# Mutating an antibody Fv against Cphy_2398

The Fv covered a mixed surface on UPF0102 protein Cphy_2398 from Lachnoclostridium phytofermentans: one face of a helix, the hydrophobic strand residues beside it, the loop following the helix, and the C-terminal tail.

Target sequence: MNKKVEGLTKETEAANYLSEQGYQILARNYRCRLGEIDIVARENGYLVFVEVKYRTNVEKGFPEEAITIQKQRRITNTAKYYLLVNRLPESTPCRFDVVVMLKEEIRLIKNAFDAYGS

Starting Fv: VH: EVQLVQSGAEVKKPGSSVKVSCKASGGTFSQHYYSWVRQAPGQGLEWMGAILPLFGATNYAQKFQGRVTITADESTSTAYMELSSLRSEDTAVYYCARRKFGKTHFDYWGQGTLVTVSS VL: NFMLTQPHSVSESPGKTVTISCTRSSGSIGSDFVQWYQQRPGSAPTTVIYEYNKRFSGVPDRFSGSIDSSSNSASLTISGLKTEDEADYYCQSVDDSSNEYIFGGGTKLTVL

The two are predicted to dock like this:
Amino acid sequence: MNKKVEGLTKETEAANYLSEQGYQILARNYRCRLGEIDIVARENGYLVFVEVKYRTNVEKGFPEEAITIQKQRRITNTAKYYLLVNRLPESTPCRFDVVVMLKEEIRLIKNAFDAYGS
Amino acid sequence: EVQLVQSGAEVKKPGSSVKVSCKASGGTFSQHYYSWVRQAPGQGLEWMGAILPLFGATNYAQKFQGRVTITADESTSTAYMELSSLRSEDTAVYYCARRKFGKTHFDYWGQGTLVTVSS
Amino acid sequence: NFMLTQPHSVSESPGKTVTISCTRSSGSIGSDFVQWYQQRPGSAPTTVIYEYNKRFSGVPDRFSGSIDSSSNSASLTISGLKTEDEADYYCQSVDDSSNEYIFGGGTKLTVL
């Protein structure tokens, strides 16, 4: 199977799962020069920036590994830019979630990390 | 440890301007929002505006639009608030306060700067 | 902008419980988070409660926050009142339509 097609399928699975959990999907595959965000959603009064981690069944360790500081910085800066260009109030409550997918198992981690620089 | 250290007290005449500084230490300056909040003697807290140094983006309370200018200098980790056309009603303690991205509360406050406007 | 109205002062004896109200003039109290700050005489404010009911780091669990949609208000509750709790208390929210930070008028708590 084409890895690009498989990745798109997994992001679609993550988006569907989040919808089932009460998330309203606002954007997918948001990119700018600062970085990228897999899914932007709204849930429980928050604007939520979601990173989707997918592991094949024979990779190193379980995908519970922390998001690197460098990745956290890129996601954070991209989220700030998203608010700016979409003219959302800078006071918009936000959080960062992770969806971890291993084979057919999906794990949602709310508040997986704080905004970089916290 | 994050600290916000403000410049010293000032005495100003009506019609002049004041510029108060707020130096942040122990944190990632450009990643946080820095607000200015004032408190007149015996009165409550009043928000004036904020800056995100990363983009230089500012947000001013309508009451102060046109009189307040908030800036940031990343090289010195310092935010500034300048208030022009001073009146006696502007006599207050001016606080800087930090806010994390995605939160609506201030987590650290400067010690305050007394600005007295008298003729 | 909406207004946040607090009682001017409240008082209570050590060991007792006090509740300070914060009433929102327009729009729902549940639309925008409410924070609470403590300001002792001569000092800068410090955060006690954020996001309605979450305690800031180092704040004792005898401080709690709540909201009541029927009265369109938030409340700060301090149980086991101590003389060191004597301070001014401010609620704060954000008016989403103007992107302005709104403070209540403040409440002076006296511990008798």

Nothing was measured in the lab: the structures were predicted, and every effect was judged from how a model rated the interface. Numbering runs sequentially along each chain, with no antibody scheme applied. Binder residues are marked heavy or light, and unmarked residues belong to the target. Each design was built on the best one so far, called the parent sequence, and compared with it.

## 1. Light V94A/S98L/Y101F

Light V94A/S98L/Y101F was predicted to strengthen binding greatly, and it became the parent sequence. The smaller light A94 nearly lost touch with S91, while light F101 kept its ring against that serine. Light position 98 made no steady contact before or after.

The neighbours rearranged around the target loop. Light D96 gained packing on P89 and a hydrogen bond to S91, and light N99 moved its hydrogen bond from S91 to the E90 backbone. CDR-L3 may have settled into a better fit, but no single mutation could be credited.

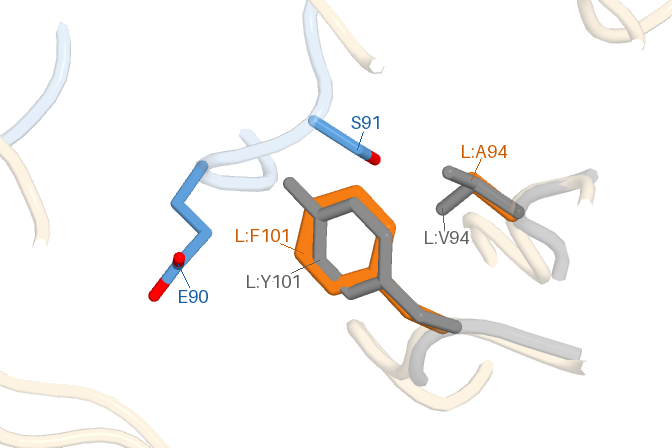
Light Y101F and V94A beside E90 and S91, with old side chains in gray, new ones in orange and target residues in blue. These views use one predicted model apiece and draw its polar contacts as dashes; a bond that most other predictions lack is treated as absent in the text.

## 2. Heavy A50R

Heavy A50R was expected to hurt binding and was dropped. The CDR-H2 alanine had only grazed E90, whereas arginine packed against it and formed a salt bridge. However, E90 lost its packing with heavy Y33 and its hydrogen bonds from heavy N59 and R99. The long side chain probably displaced partners that already served this glutamate well.

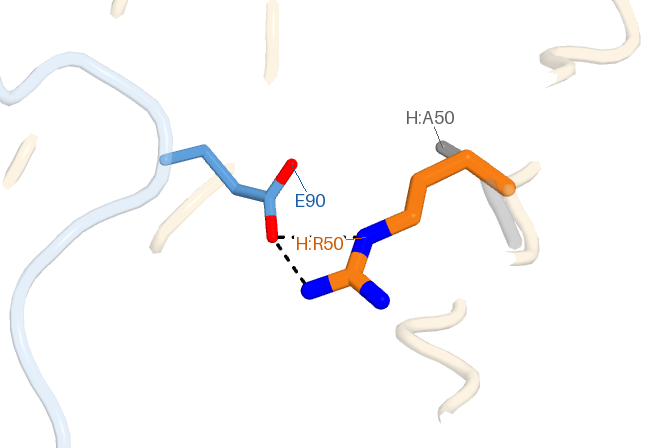
Heavy A50R next to target E90.

## 3. Heavy Y33F

With heavy Y33F, predicted binding was reduced, so the tyrosine stayed. Either ring in this CDR-H1 position rested on E90, and no hydrogen bond to the target had depended on the hydroxyl. Farther away, heavy F101 lost contact with F49 and light N99 with P89. The hydroxyl may have helped organize the loops, though the local contacts did not explain the result.

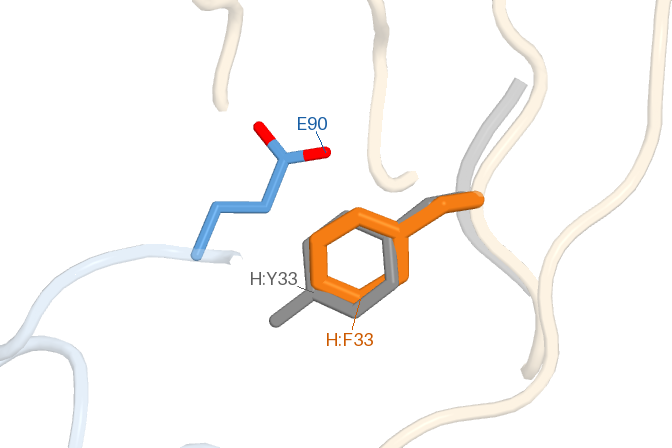
Heavy Y33F alongside target E90.

## 4. Heavy F55Y

Heavy F55Y was predicted to be deleterious and was not kept. In CDR-H2, the phenylalanine had lain against L34, K80, Y81 and L84. Tyrosine added a hydrogen bond to the N77 backbone but gave up Y81. Burying a hydroxyl means stripping it of water, and on this largely nonpolar patch the new bond apparently did not repay that cost and the lost packing.

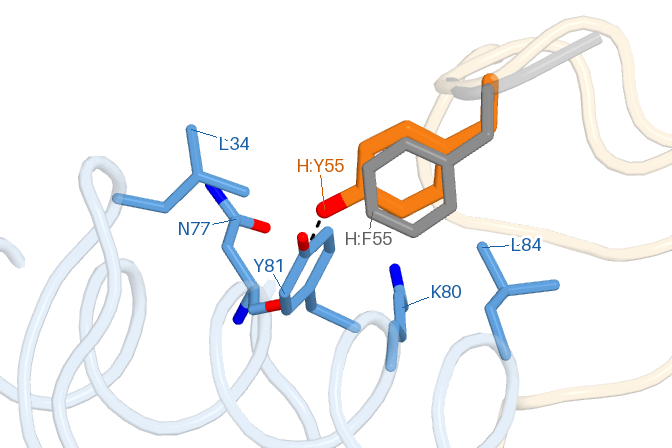
Heavy F55Y among target L34, N77, K80, Y81 and L84.

## 5. Heavy F101W

Heavy F101W made the Fv much less likely to bind, by the model, and was discarded. This CDR-H3 phenylalanine had filled a pocket between helix and strands, lined by F49, A79, K80, L83, C94, F96 and A115. Tryptophan kept most of those contacts but lost F49, and the adjacent heavy G102 lost its main-chain hydrogen bond with C94. The indole was probably too large to seat in the same way.

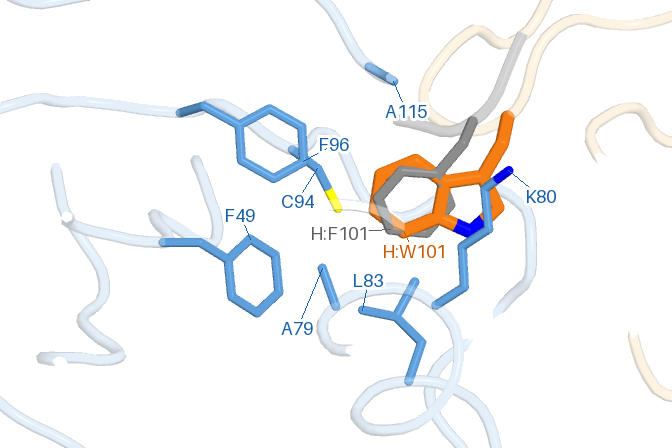
Heavy F101W with target F49, A79, K80, L83, C94, F96 and A115.

## 6. Heavy Y33H/L52W/G102M

Predicted binding was sharply reduced by heavy Y33H/L52W/G102M, and the parent sequence stood. Beforehand, heavy Y33 had packed on E90, heavy L52 had brushed K80, and heavy G102 had paired its backbone with C94. The model could not place the mutant with confidence, so its contacts could not be interpreted. Added bulk close to the target was a plausible cause, but the three mutations were not separated.

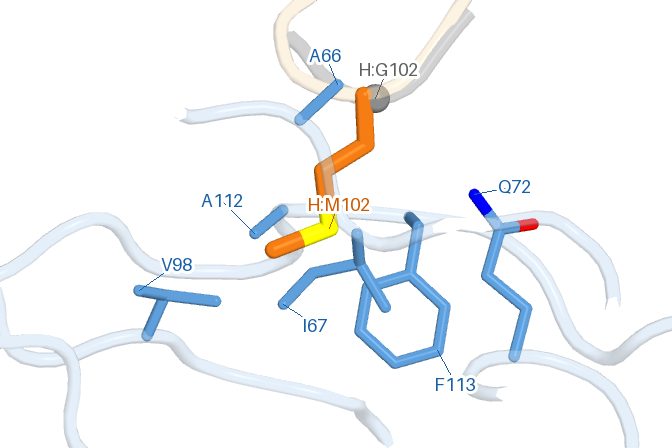
Heavy G102M, with the old binder laid onto the new pose, near target A66, I67, Q72, V98, A112 and F113.

## 7. Heavy T104S

Heavy T104S was expected to help binding and was carried forward. Serine packed on S91 from CDR-H3 just as threonine had, with one methyl group fewer. Elsewhere, heavy N59 exchanged its hydrogen bond to E90 for packing, and light F33 and E51 let go of Y46. These changes offered no clear reason for the gain.

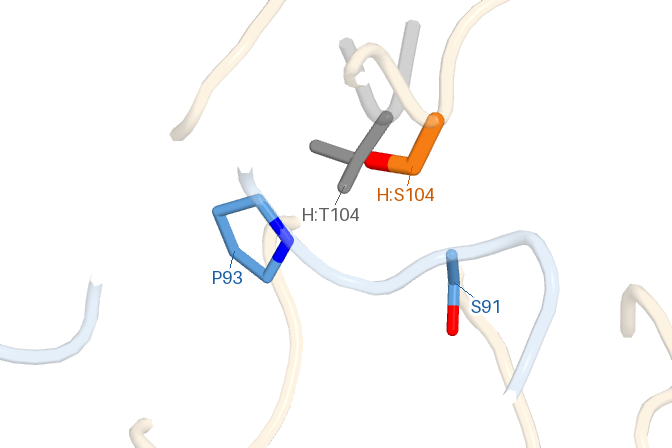
Heavy T104S near target S91 and P93.

## 8. Light D96S

Light D96S was predicted to be beneficial and joined the parent sequence. The CDR-L3 serine still touched P89 but lacked the aspartate's hydrogen bond to S91, and heavy Q31 picked up a contact with G117. Removing a negative charge near the acidic E90 may have been worth more than the lost bond.

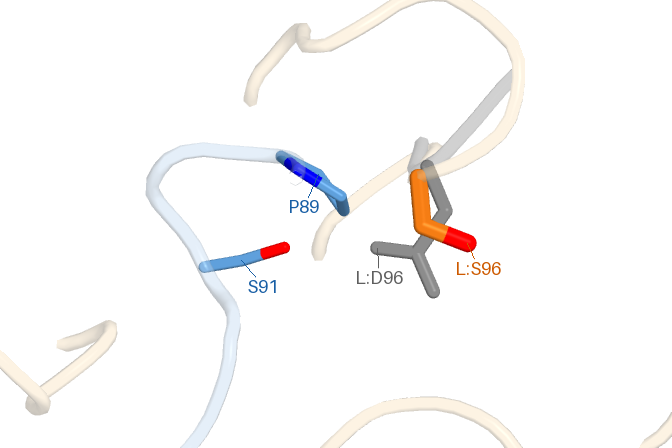
Light D96S beside target P89 and S91.

## 9. Heavy R99K/light S96D

Heavy R99K/light S96D left predicted binding essentially unchanged, and neither mutation was retained. Lysine reproduced what the CDR-H3 arginine had done at E90: packing, a salt bridge and a hydrogen bond to the backbone. Light D96 regained its bond to S91. Lysine therefore looked like a workable substitute, although the accompanying reversion could have masked its own effect.

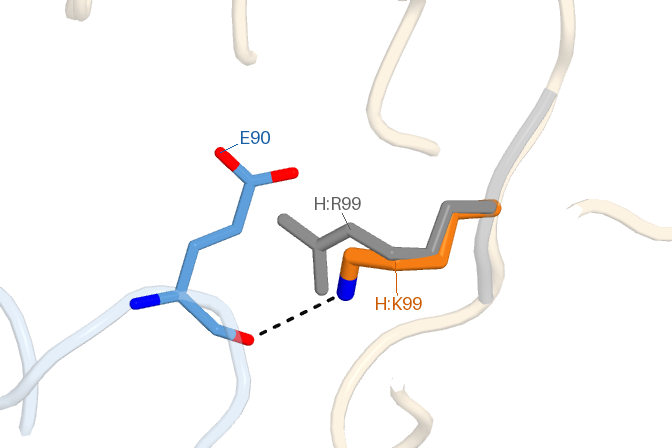
Heavy R99K with target E90.

## 10. Heavy Q31Y

Heavy Q31Y was predicted to weaken binding substantially and was set aside. The CDR-H1 glutamine had hydrogen-bonded to N77 and K80 on the helix while touching Y116 and G117 in the tail. Tyrosine kept the main-chain bond to K80 and lay against R73, N77 and Y116, but made no side-chain hydrogen bonds. Ring packing seemed a poor replacement at this polar site.

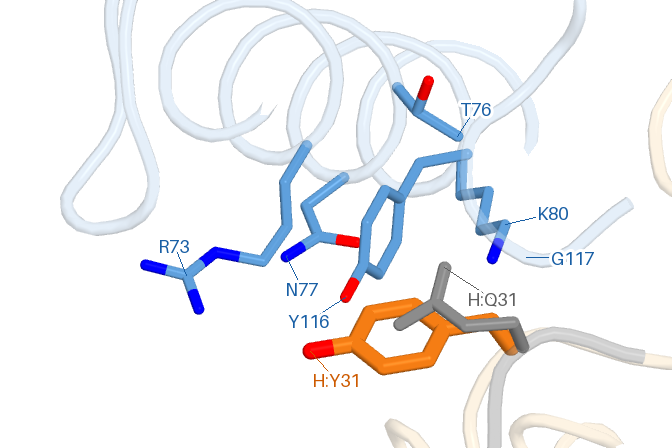
Heavy Q31Y among target R73, T76, N77, K80, Y116 and G117.

## 11. Heavy Q31E

Heavy Q31E was predicted to be neutral, and glutamine remained. Glutamate also kept the main-chain bond to K80 and lost the side-chain bonds to N77 and K80, but it formed a salt bridge with R73. That charge pair may have compensated, even as several tail contacts and the bond between heavy G102 and C94 disappeared.

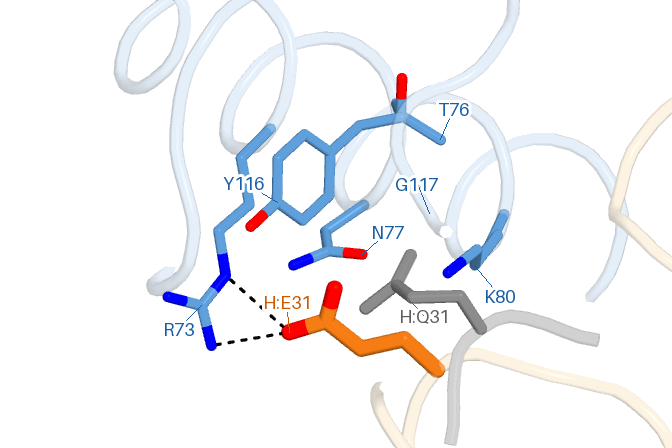
Heavy Q31E with target R73, T76, N77, K80, Y116 and G117.

## 12. Heavy S104T

After the reversion heavy S104T, predicted binding was about the same, so serine was kept. Both residues packed on S91. Heavy N59 recovered its hydrogen bond to E90, while light F101 lost contact with that glutamate. Serine's advantage in design 7 was thus not evident with light S96 present, which argued against a firm preference here.

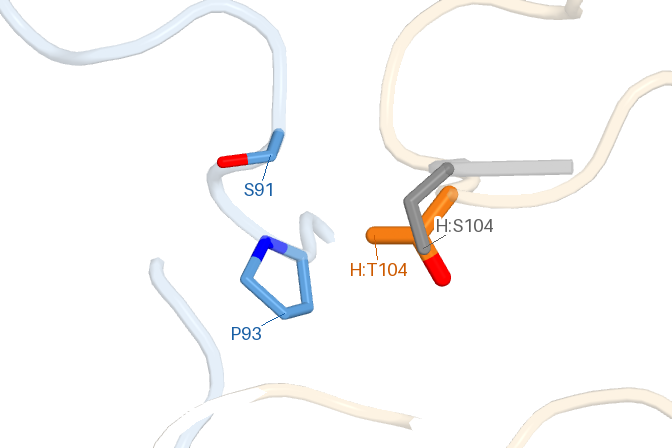
Heavy S104T near target S91 and P93.

## 13. Heavy Q31I

Heavy Q31I was expected to hurt binding badly and went no further. Isoleucine retained only the main-chain bond to K80 and the contact with G117. Heavy H32 and R98 found new hydrogen bonds to the S118 backbone, evidently without making up the loss. Taken with tyrosine and glutamate, this suggested that heavy position 31 needed a side chain able to hydrogen-bond or pair charges with the helix.

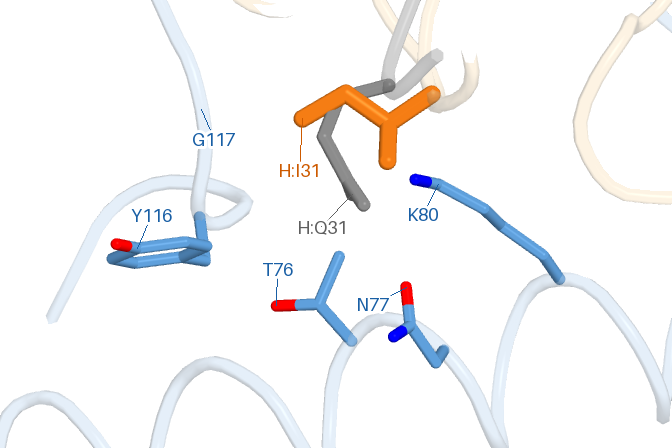
Heavy Q31I beside target T76, N77, K80, Y116 and G117.

## 14. Heavy N59R

By the model, heavy N59R was less likely to bind, and it was not adopted. The CDR-H2 asparagine had packed on E90, and arginine added a salt bridge to that contact. Meanwhile, light F101 came away from E90 and heavy Q31 from G117. As in design 2, another cation probably crowded a glutamate already paired with heavy R99.

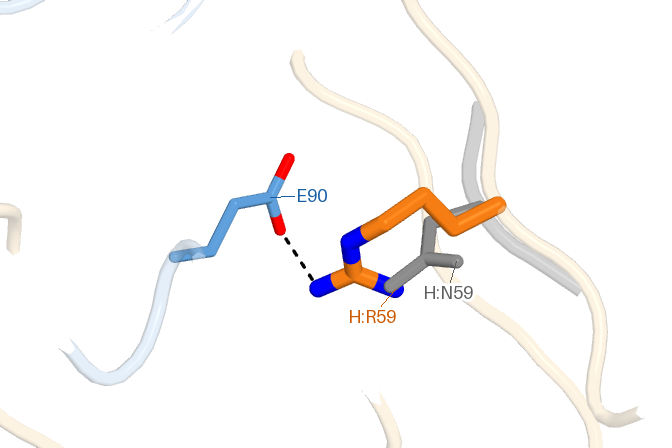
Heavy N59R next to target E90.

## 15. Heavy T28I/light F56P

Predicted binding was slightly improved with heavy T28I/light F56P, which became the parent sequence. In CDR-H1, threonine had by now barely reached G117, whereas isoleucine packed on both Y116 and G117. Heavy H32 lost its bond to the G117 backbone, and heavy K100 its contact with S118. Light position 56, in CDR-L2, had no steady contact in either form. The added nonpolar packing was the more obvious explanation, but an indirect effect of the proline could not be excluded.

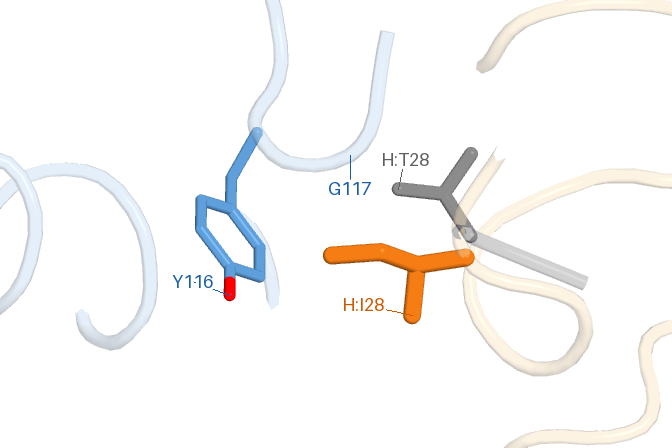
Heavy T28I alongside target Y116 and G117.

## 16. Heavy R99N

Heavy R99N was predicted to be strongly deleterious, so arginine stayed. The short, neutral asparagine hardly reached E90, giving up the salt bridge, the packing and the hydrogen bond to its backbone. Heavy N59 lost its hold on E90 too. Since lysine had preserved the arginine's interactions, length and positive charge appeared to be what mattered.

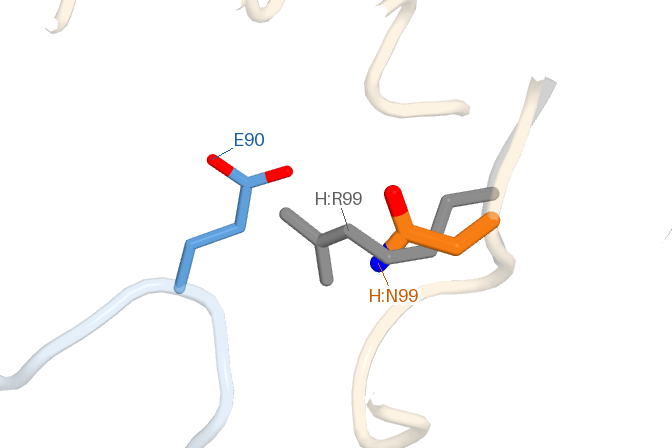
Heavy R99N with target E90.

## 17. Heavy I28T/heavy Q31E/light F101W

Together, heavy I28T/heavy Q31E/light F101W were predicted to be neutral and were not carried forward. Heavy T28 only skimmed the tail, and heavy E31 again traded the glutamine's side-chain hydrogen bonds for a salt bridge with R73. Light W101 kept the packing on E90 and S91 and added a hydrogen bond to E90, while heavy R99 lost its packing and backbone bond there. Gains and losses may have cancelled.

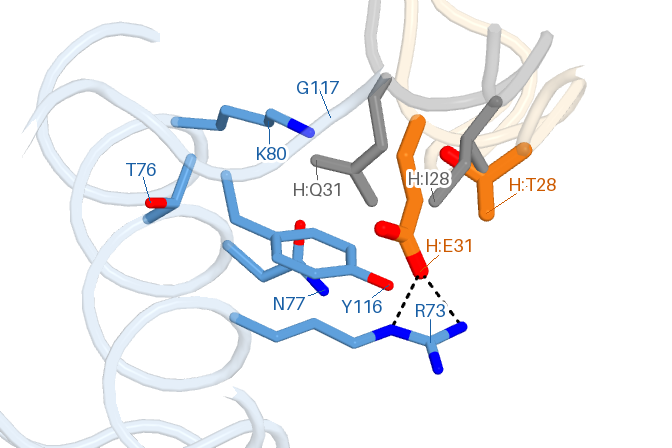
Heavy Q31E and I28T among target R73, T76, N77, K80, Y116 and G117.

## 18. Heavy G27Q

Heavy G27Q was expected neither to help nor to hurt binding, and the parent sequence was retained. The CDR-H1 glycine had grazed G117, and glutamine made no lasting target contact. Heavy H32 gained contacts with the tail and heavy A57 with L84, but the position itself seemed too peripheral to matter much.

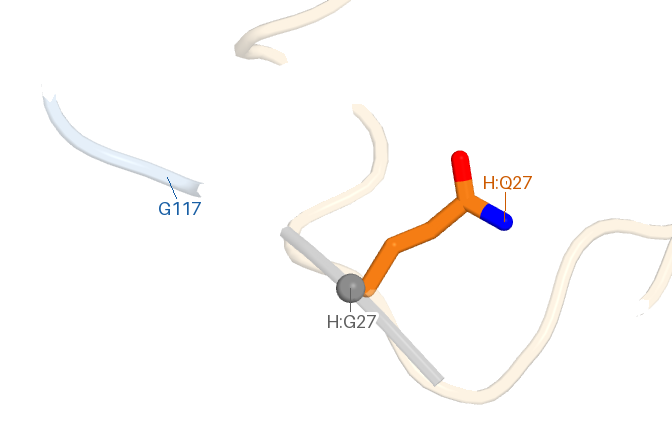
Heavy G27Q near target G117.

## The resulting Fv and its site

The best design overall was design 15, carrying heavy T28I/T104S and light F56P/V94A/D96S/S98L/Y101F. Its interface was modelled with confidence, and its predicted binding was greatly improved over the starting Fv.

Final Fv: VH: EVQLVQSGAEVKKPGSSVKVSCKASGGIFSQHYYSWVRQAPGQGLEWMGAILPLFGATNYAQKFQGRVTITADESTSTAYMELSSLRSEDTAVYYCARRKFGKSHFDYWGQGTLVTVSS VL: NFMLTQPHSVSESPGKTVTISCTRSSGSIGSDFVQWYQQRPGSAPTTVIYEYNKRPSGVPDRFSGSIDSSSNSASLTISGLKTEDEADYYCQSADSSLNEFIFGGGTKLTVL

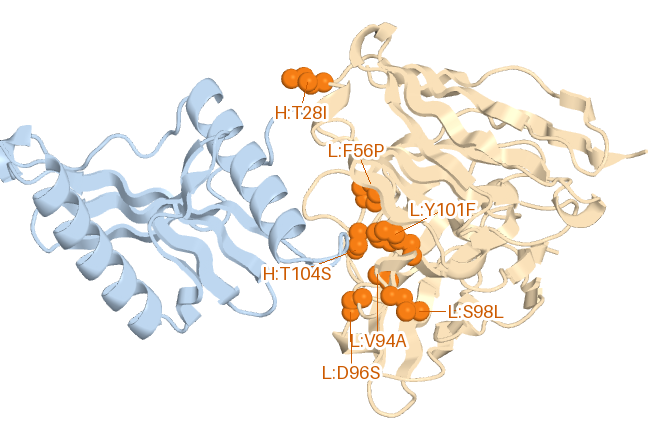
The whole final complex, with the target in pale blue, the binder in pale orange and side chains that differ from the start as orange spheres.

The predictions favored two phenylalanine anchors: heavy F101 in the pocket between helix and strands, and heavy F55 on the patch around L34, Y81 and L84. Along the polar part of the helix, they favored glutamine at heavy 31 for its bonds to N77 and K80, with glutamate reaching R73 as a comparable choice. Isoleucine at heavy 28 may have added a little against the tail.

At the loop from P89 to S91, the model preferred one long cation at heavy 99 paired with E90, flanked by heavy Y33 and an aromatic ring at light 101. Small, uncharged residues suited the surrounding positions: alanine at light 94, serine at light 96, and serine or threonine at heavy 104.

The predictions argued against enlarging heavy F101, adding a hydroxyl to heavy F55 or removing it from heavy Y33, placing a bulky hydrophobic residue at heavy 31, and putting a short, neutral one at heavy 99. They also disfavored extra arginines around E90, where each new salt bridge came at the expense of existing contacts.